How does a small protein hold on to a surface where oily side chains lie right beside charged ones? It has to cover the nonpolar patches without stranding a charge away from water. That is the problem posed by this site on a primosomal protein N C-terminal domain-containing protein from an Acidobacteriota bacterium. The structures and outcomes here all come from computation, and none has been measured.

Target: MHYPPSTALANVIAQHAKLEEAARVATEIGKFLERLDAPEQRIKVLGPTPAPLARIEGRYRIQFLLKSISRARLHEVLRRLADECDRQGIPPQSVMIDMDPVSIM

Starting binder, 65 residues: MLATLRRKLRKAKRTMKKIVDAQMEVIESGKDDVPKFQFLMRKLRPVFDYINELERQIRKILGLN

Computed backbone of the complex, before any changes:
């Protein structure tokens, strides 16, 4: 179900076979998100939390949920997050970003 | 001194492992204790930072040799 208000959501998931490594990646994501200037609180960050089915296919998953009334700002934040992870040498498979995750059930 | 840094690194890694083990217990308990998981993440942050700094100092010493 989609609201007429343009509330945008994104899941950002730190994942790794070893919990200590997933936690380390999640820590770096959290640091980046804390540095964002959101004086009007246009980006709300929830997490870190263990993702549903936190251990699927031998991987630990730690998720952040980002909410914004501005899709453009959310997209920009996610692009900057991806760039920062790349600059830190965090493997792409360790960070998954899912825009507007389906909340069907 | 290198020996001192290595000793501090081993100790910091033991602290990190204790916290990660507690996180594992939260995940495996099935109780979905998000506040405890988040508290443990906050405790991990300075430990990860300290480990990273110790490793940086060790690499600097070895690179100067």
């Amino acid at each position: 179900m989609h609201y007429p208000p343009s509330t945008a959501l994104a899941n950002v998931i730190a994942q790794h076979a070893k919990l200590e490594e997933a936690a380390r990646v999640a820590t770096e994501i959290g640091k980046f998100l804390e540095r964002l200037d959101a004086p009007e609180q246009r980006i709300k960050v929830l997490g870190p939390t263990p993702a549903p089915l936190a251990r699927i296919e031998g991987r630990y998953r730690i998720q952040f949920l980002l909410k914004s009334i501005s899709r453009a700002r959310l997209h920009e934040v996610l692009r900057r997050l991806a760039d920062e992870c790349d600059r830190q040498g965090i493997p792409p498979q360790s960070v998954m970003i899912d825009m507007d995750p389906v909340s069907i059930m | 001194m290198l020996a001192t840094l290595r000793r501090k690194l081993r100790k910091a890694k033991r602290t990190m492992k204790k916290i990660v083990d507690a996180q594992m217990e939260v995940i495996e308990s099935g109780k979905d204790d998000v506040p405890k998981f988040q508290f443990l993440m906050r405790k991990l942050r300075p430990v990860f930072d300290y480990i990273n700094e110790l490793e940086r100092q060790i690499r600097k010493i070895l690179g100067l040799n």

The binder's first helix meets the target around Leu19, Glu20 and Tyr60. Its second runs from the target's Pro48 to Pro50 loop along the helix bearing Ala23, Thr27 and Lys31. Each step mutates the baseline, the best binder so far.

## Step 1

How does binding shift with Gln38 to Tyr, Leu44 to Pro and Asp49 to Asn?

It shifts sharply downward in the prediction, and no reliable pose emerges. In the baseline, Gln38 hydrogen-bonds to the backbone of target Pro48, and Asp49 pairs with target Lys31. Asn cannot form that salt bridge, and proline probably disrupts the second helix.

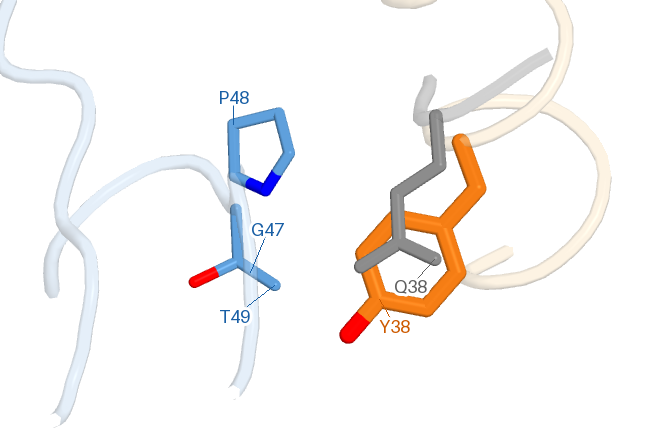
Gln38 to Tyr laid onto the earlier pose near target Pro48 and Thr49, with the old side chain gray, the new one orange and target residues blue. Each close-up shows one of several predicted models, with close polar atoms joined by dashes; the text counts only contacts that most of the models share.

## Step 2

Where does a variant with Gln38 to Met, Arg45 to Ile and Phe48 to Tyr stand against the baseline?

It is predicted to be far behind, with its placement uncertain. Arg45 lies along target Thr27 and Lys31 and forms a salt bridge with Glu34. Ile lacks its reach and charge, and Met cannot repeat Gln38's hydrogen bond. Tyr's own effect cannot be separated out.

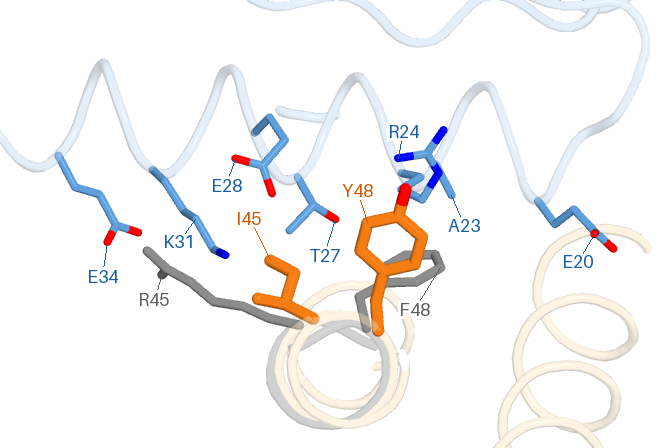
Phe48 to Tyr and Arg45 to Ile laid onto the earlier pose near target Arg24, Thr27 and Glu34.

## Step 3

What happens when the binder carries Met16 to His, Arg45 to Asp and Phe48 to Trp?

Predicted binding deteriorates badly, leaving no dependable pose. Asp would bring a negative charge toward target Glu34. Trp may be too broad for the place where Phe48 rests against target Ala23, Arg24 and Thr27.

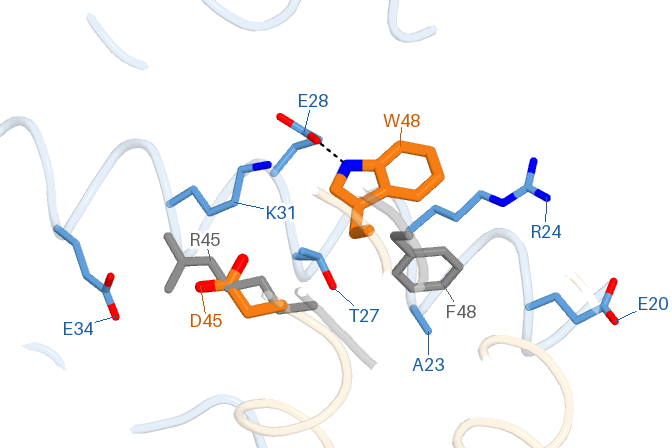
Phe48 to Trp and Arg45 to Asp near target Arg24, Thr27 and Glu34.

## Step 4

Is binding gained or reduced with Glu28 to Asn, Met41 to Phe and Phe48 to Gly?

It is greatly reduced in the model, which cannot settle on a pose. Binder Glu28 has no lasting contact to lose, but Met41 fits against target Ala23, Ala26 and Pro48, where a rigid ring may sit poorly. Gly removes position 48's side chain and tends to loosen helices.

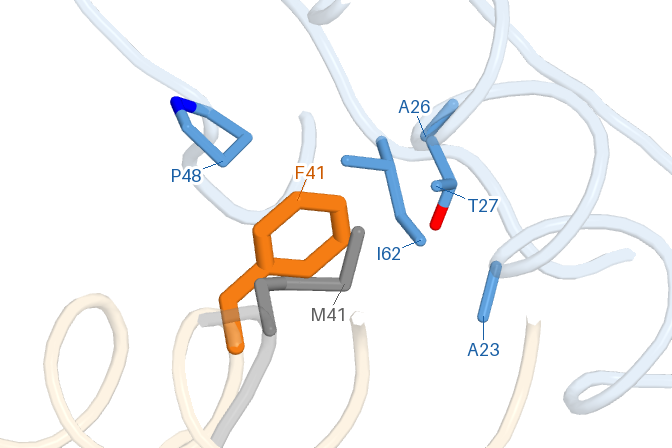
Met41 to Phe near target Ala23, Ala26 and Pro48.

## Step 5

Is there any penalty from Met16 to Phe, Arg45 to Ala and Phe48 to Trp?

Yes, a heavy one is predicted, and the docking is unreliable. Phe offers nothing to the charge of target Glu20, Met16's neighbor. Ala gives up the Glu34 salt bridge without adding repulsion, so a charge clash is not needed for such a drop.

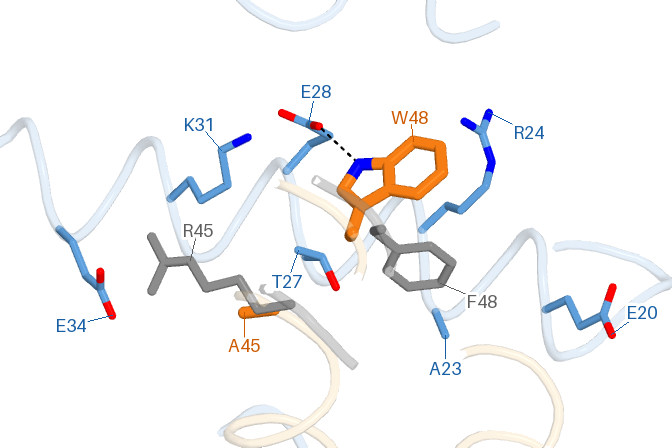
Phe48 to Trp and Arg45 to Ala near target Arg24, Thr27 and Glu34.

## Step 6

Is it true that Phe37 to Met, Leu44 to Ala and Arg45 to Lys make a poorer binder?

Yes, much poorer by prediction, with no convincing pose. Phe37 covers target Thr49, Pro50 and Ile62, and Met lacks the flat face that suits a proline ring. Lys keeps the charge at 45 but is shorter than Arg, with fewer hydrogen-bond donors.

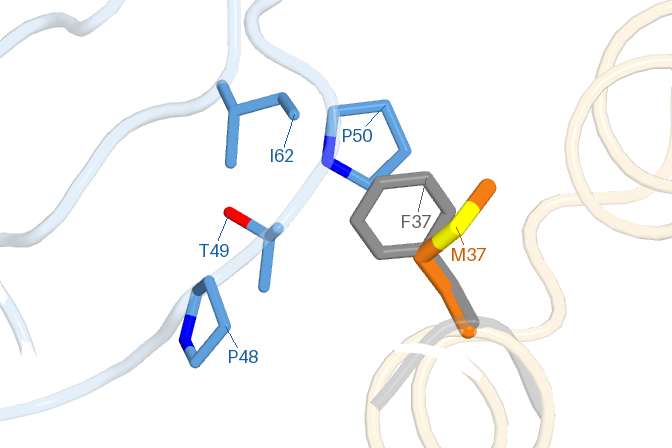
Phe37 to Met laid onto the earlier pose near target Thr49, Pro50 and Ile62.

## Step 7

Which way does binding move with Val20 to Asn, Leu44 to Met and Phe48 to Lys?

It is expected to move steeply downward, and the pose is unresolved. Asn puts a polar amide where Val20 meets target Leu19 and Glu20. Lys replaces a ring with a positive charge near target Arg24. Leu44 only grazes target Ala23, so probably has less to lose.

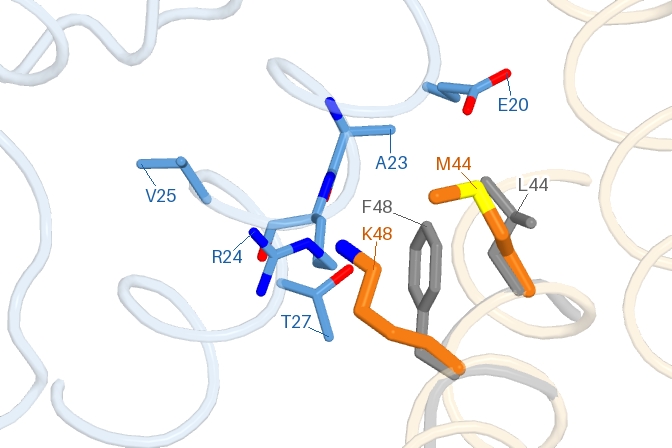
Phe48 to Lys and Leu44 to Met laid onto the earlier pose near target Ala23 and Arg24.

## Step 8

Where do Gln23 to Asp, Arg45 to Trp and Phe48 to Leu leave the design?

They leave it far behind in predicted binding, without a trustworthy pose. Trp cannot pair with the charge of target Glu34, and Leu offers less surface than Phe. Asp also brings a charge beside target Leu19 and Ala23, which Gln23 just brushes.

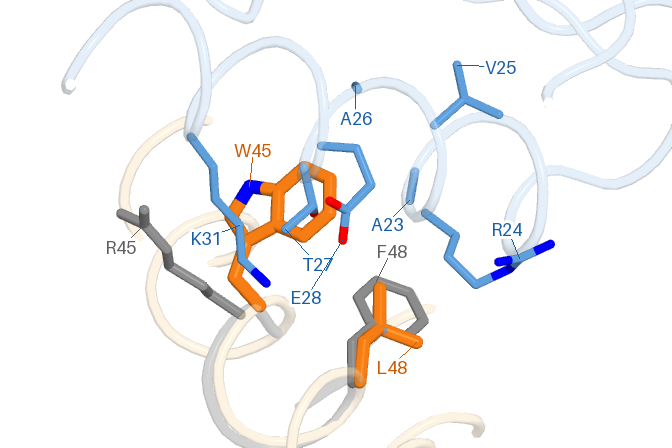
Arg45 to Trp and Phe48 to Leu laid onto the earlier pose near target Arg24, Thr27 and Lys31.

## Step 9

What becomes of binding with Met16 to His, Arg45 to Gln and Phe48 to Ser?

It probably deteriorates a great deal, and the model finds no firm placement. Gln is uncharged and Ser is tiny, so both the Glu34 salt bridge and the cover over target Ala23, Arg24 and Thr27 are likely forfeited.

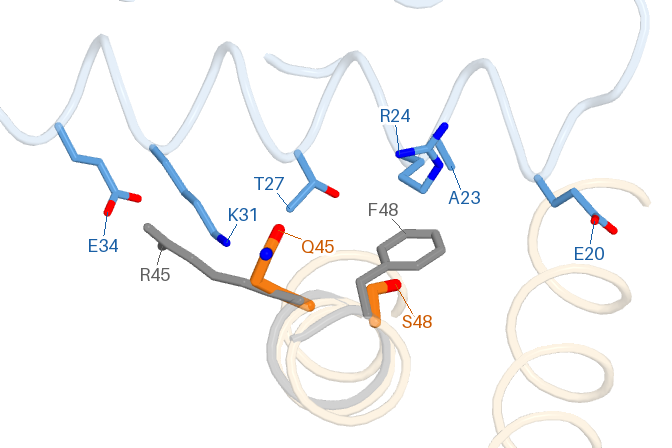
Arg45 to Gln and Phe48 to Ser laid onto the earlier pose near target Arg24, Thr27 and Glu34.

## Step 10

Do Met24 to Leu, Ile27 to Tyr and Phe48 to Trp increase or reduce binding?

They reduce predicted binding severely, and the pose is in doubt. Met24 touches target Leu19 and Tyr60, while Ile27 sits against Leu19 and Pro50, where Tyr may be too large. Arg45 is intact here, so keeping it is not enough.

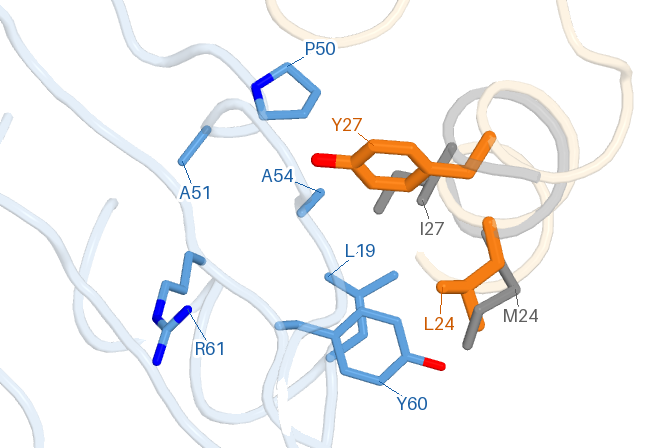
Ile27 to Tyr and Met24 to Leu laid onto the earlier pose near target Leu19, Pro50 and Tyr60.

## Step 11

Is there a binding cost to Met16 to Arg, Gln23 to Leu and Phe48 to Tyr?

No, the prediction is a gain, and this variant becomes the baseline. Arg16 keeps Met's contact with target Glu20 and adds a salt bridge to it. Tyr48 retains the ring's packing and hydrogen-bonds to the backbone of target Glu20 and Arg24. Leu23 still only skims the target, and Met41 loses touch with target Ala26.

The new polar contacts plausibly explain the gain, though neither is tested alone. Tyr48 also appears in step 2, which suggests that the companion mutations cause that loss.

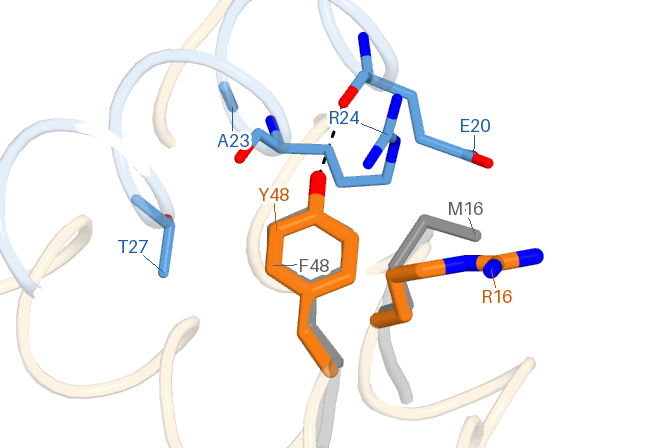
Phe48 to Tyr and Met16 to Arg near target Glu20, Ala23, Arg24 and Thr27.

## Step 12

Would you expect weaker binding from Arg16 to Val, Val20 to Ala and Arg45 to Gln?

Yes, the model has it much weaker. Val16 and Ala20 hardly reach the target, and the salt bridge to its Glu20 disappears. Gln45 still lies along target Thr27 and Lys31 but loses the Glu34 bridge, suggesting that Arg's charge matters beyond its packing. Tyr48 also loses target Ala23 and its bond to Arg24's backbone.

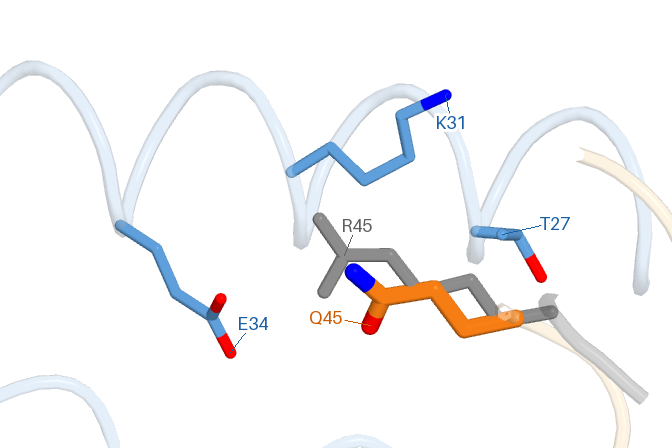
Arg45 to Gln near target Thr27, Lys31 and Glu34.

## Step 13

How does binding respond to Glu28 to Tyr, Phe37 to Met and Tyr48 to Leu?

The prediction shifts far downward, with no credible pose. Binder Glu28 only brushes target Tyr60. The likelier cost is removing the rings at 37 and 48, which cover the target's loop and helix respectively, along with Tyr48's hydrogen bonds.

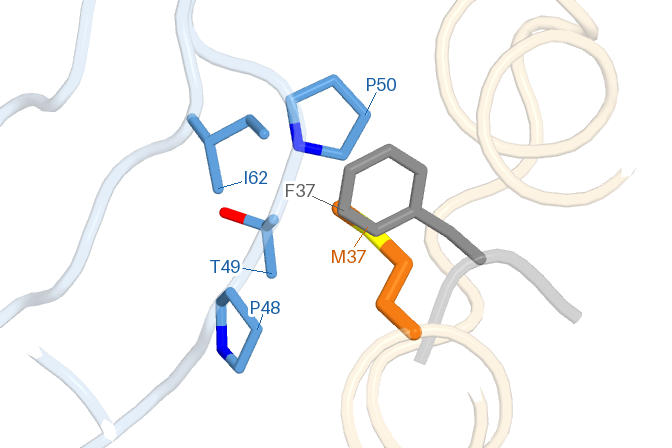
Phe37 to Met near target Pro48, Thr49, Pro50 and Ile62.

## Step 14

How does the variant with Arg16 to Phe, Val20 to Phe and Met41 to Arg compare?

It is computed to trail far behind, its position undetermined. Phe16 cannot keep the salt bridge to target Glu20, and Phe20 may crowd target Leu19. Arg41 would push a charge onto the nonpolar patch at target Ala23 and Pro48.

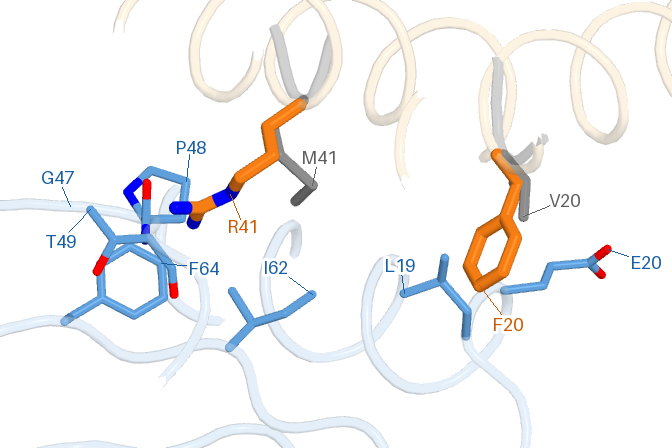
Val20 to Phe and Met41 to Arg laid onto the earlier pose near target Leu19, Glu20 and Pro48.

## Step 15

What happens with Leu23 to Thr, Leu44 to Val and Tyr48 to Arg?

Predicted binding deteriorates sharply, and no pose can be trusted. Both leucines make only glancing contacts, but Thr and Val branch near the backbone and suit helices less well. Arg48 trades the ring for a charge that target Arg24 may repel.

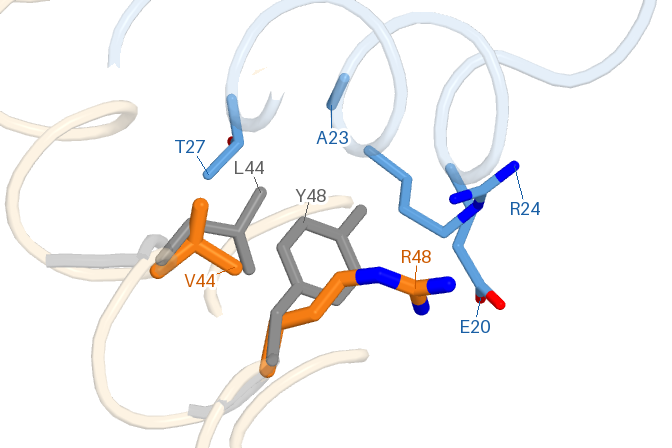
Tyr48 to Arg and Leu44 to Val laid onto the earlier pose near target Ala23, Arg24 and Thr27.

## Step 16

Is binding gained or reduced with Met1 to Ser, Met24 to Asp and Leu44 to Phe?

It is gained in the prediction, making this the new baseline. Asp24 keeps Met's contacts with target Leu19 and Tyr60 and adds a hydrogen bond to Tyr60. Phe44 rests against target Ala23 and Arg24, filling space that Leu scarcely reaches. Position 1 stays clear of the target.

Tyr48 gives up target Ala23 and its backbone bonds, and instead contacts and hydrogen-bonds to target Glu28. Asp24 and Phe44 are the likely contributors, but their shares are unknown.

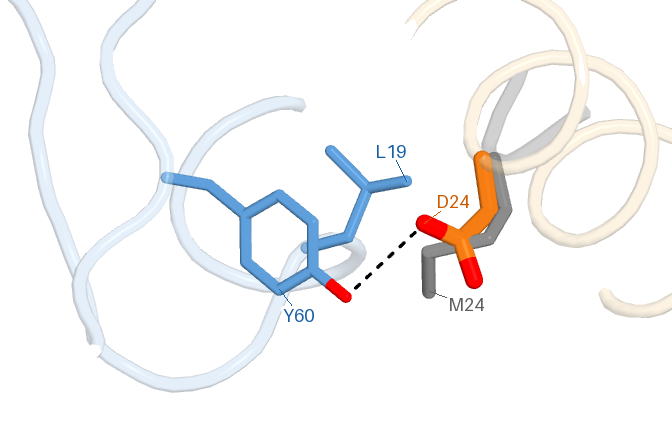
Met24 to Asp near target Leu19 and Tyr60.

## Step 17

Does any penalty come with Phe37 to Met, Met41 to Ile and Tyr48 to Leu?

Yes, a large predicted one. Met37 stays on the target's loop but misses Ile62, and Leu48 keeps target Arg24 and Thr27 but loses Glu28. Ile41 has the same partners as Met. Asp24 packs less against target Tyr60, while Gln38 moves its backbone bond from target Pro48 to Gly47 and touches both. The missing rings probably account for much of the drop.

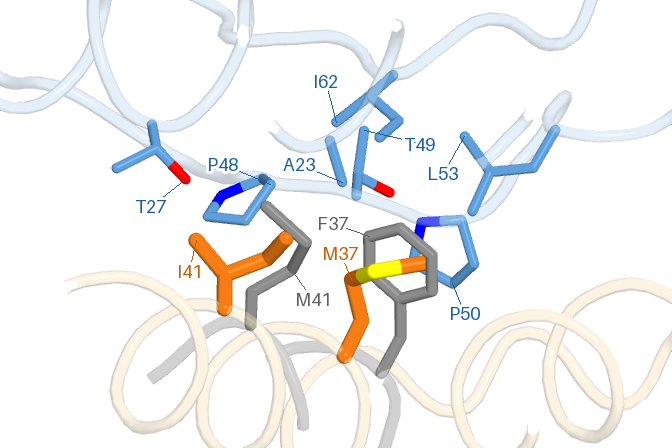
Phe37 to Met and Met41 to Ile near target Ala23, Pro48, Pro50 and Ile62.

## What does this target want?

The best design comes from step 16, keeps the mutations of step 11, and is predicted to bind far better than the start, in a confident pose.

Final binder: SLATLRRKLRKAKRTRKKIVDALDEVIESGKDDVPKFQFLMRKFRPVYDYINELERQIRKILGLN

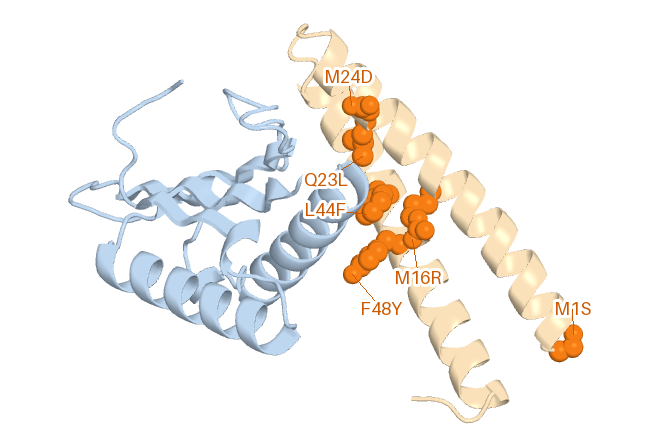
The final complex, with the target pale blue, the binder pale orange and side chains that differ from the start as orange spheres.

The predictions favor a nonpolar center with well-placed rings. Binder Phe37 covers the target's proline-rich loop and Ile62, Phe44 covers Ala23 and Arg24, and Tyr48 lies over Arg24 and Thr27. Flexible Met41 fits against target Ala23 and Pro48, while compact Val20 and Ile27 meet target Leu19.

Around that center, they favor matched polar partners. Binder Arg16, Arg45, Asp49 and Glu28 pair with target Glu20, Glu34, Lys31 and Arg55, respectively. Binder Asp24, Gln38 and Tyr48 hydrogen-bond to target Tyr60, the Pro48 backbone and Glu28.

They disfavor replacing Arg45, removing the ring at 37 or 48, enlarging 48 to Trp, changing Val20 or Met41, and putting proline in a helix. Because every step combines mutations, these preferences are inferred from patterns rather than isolated tests.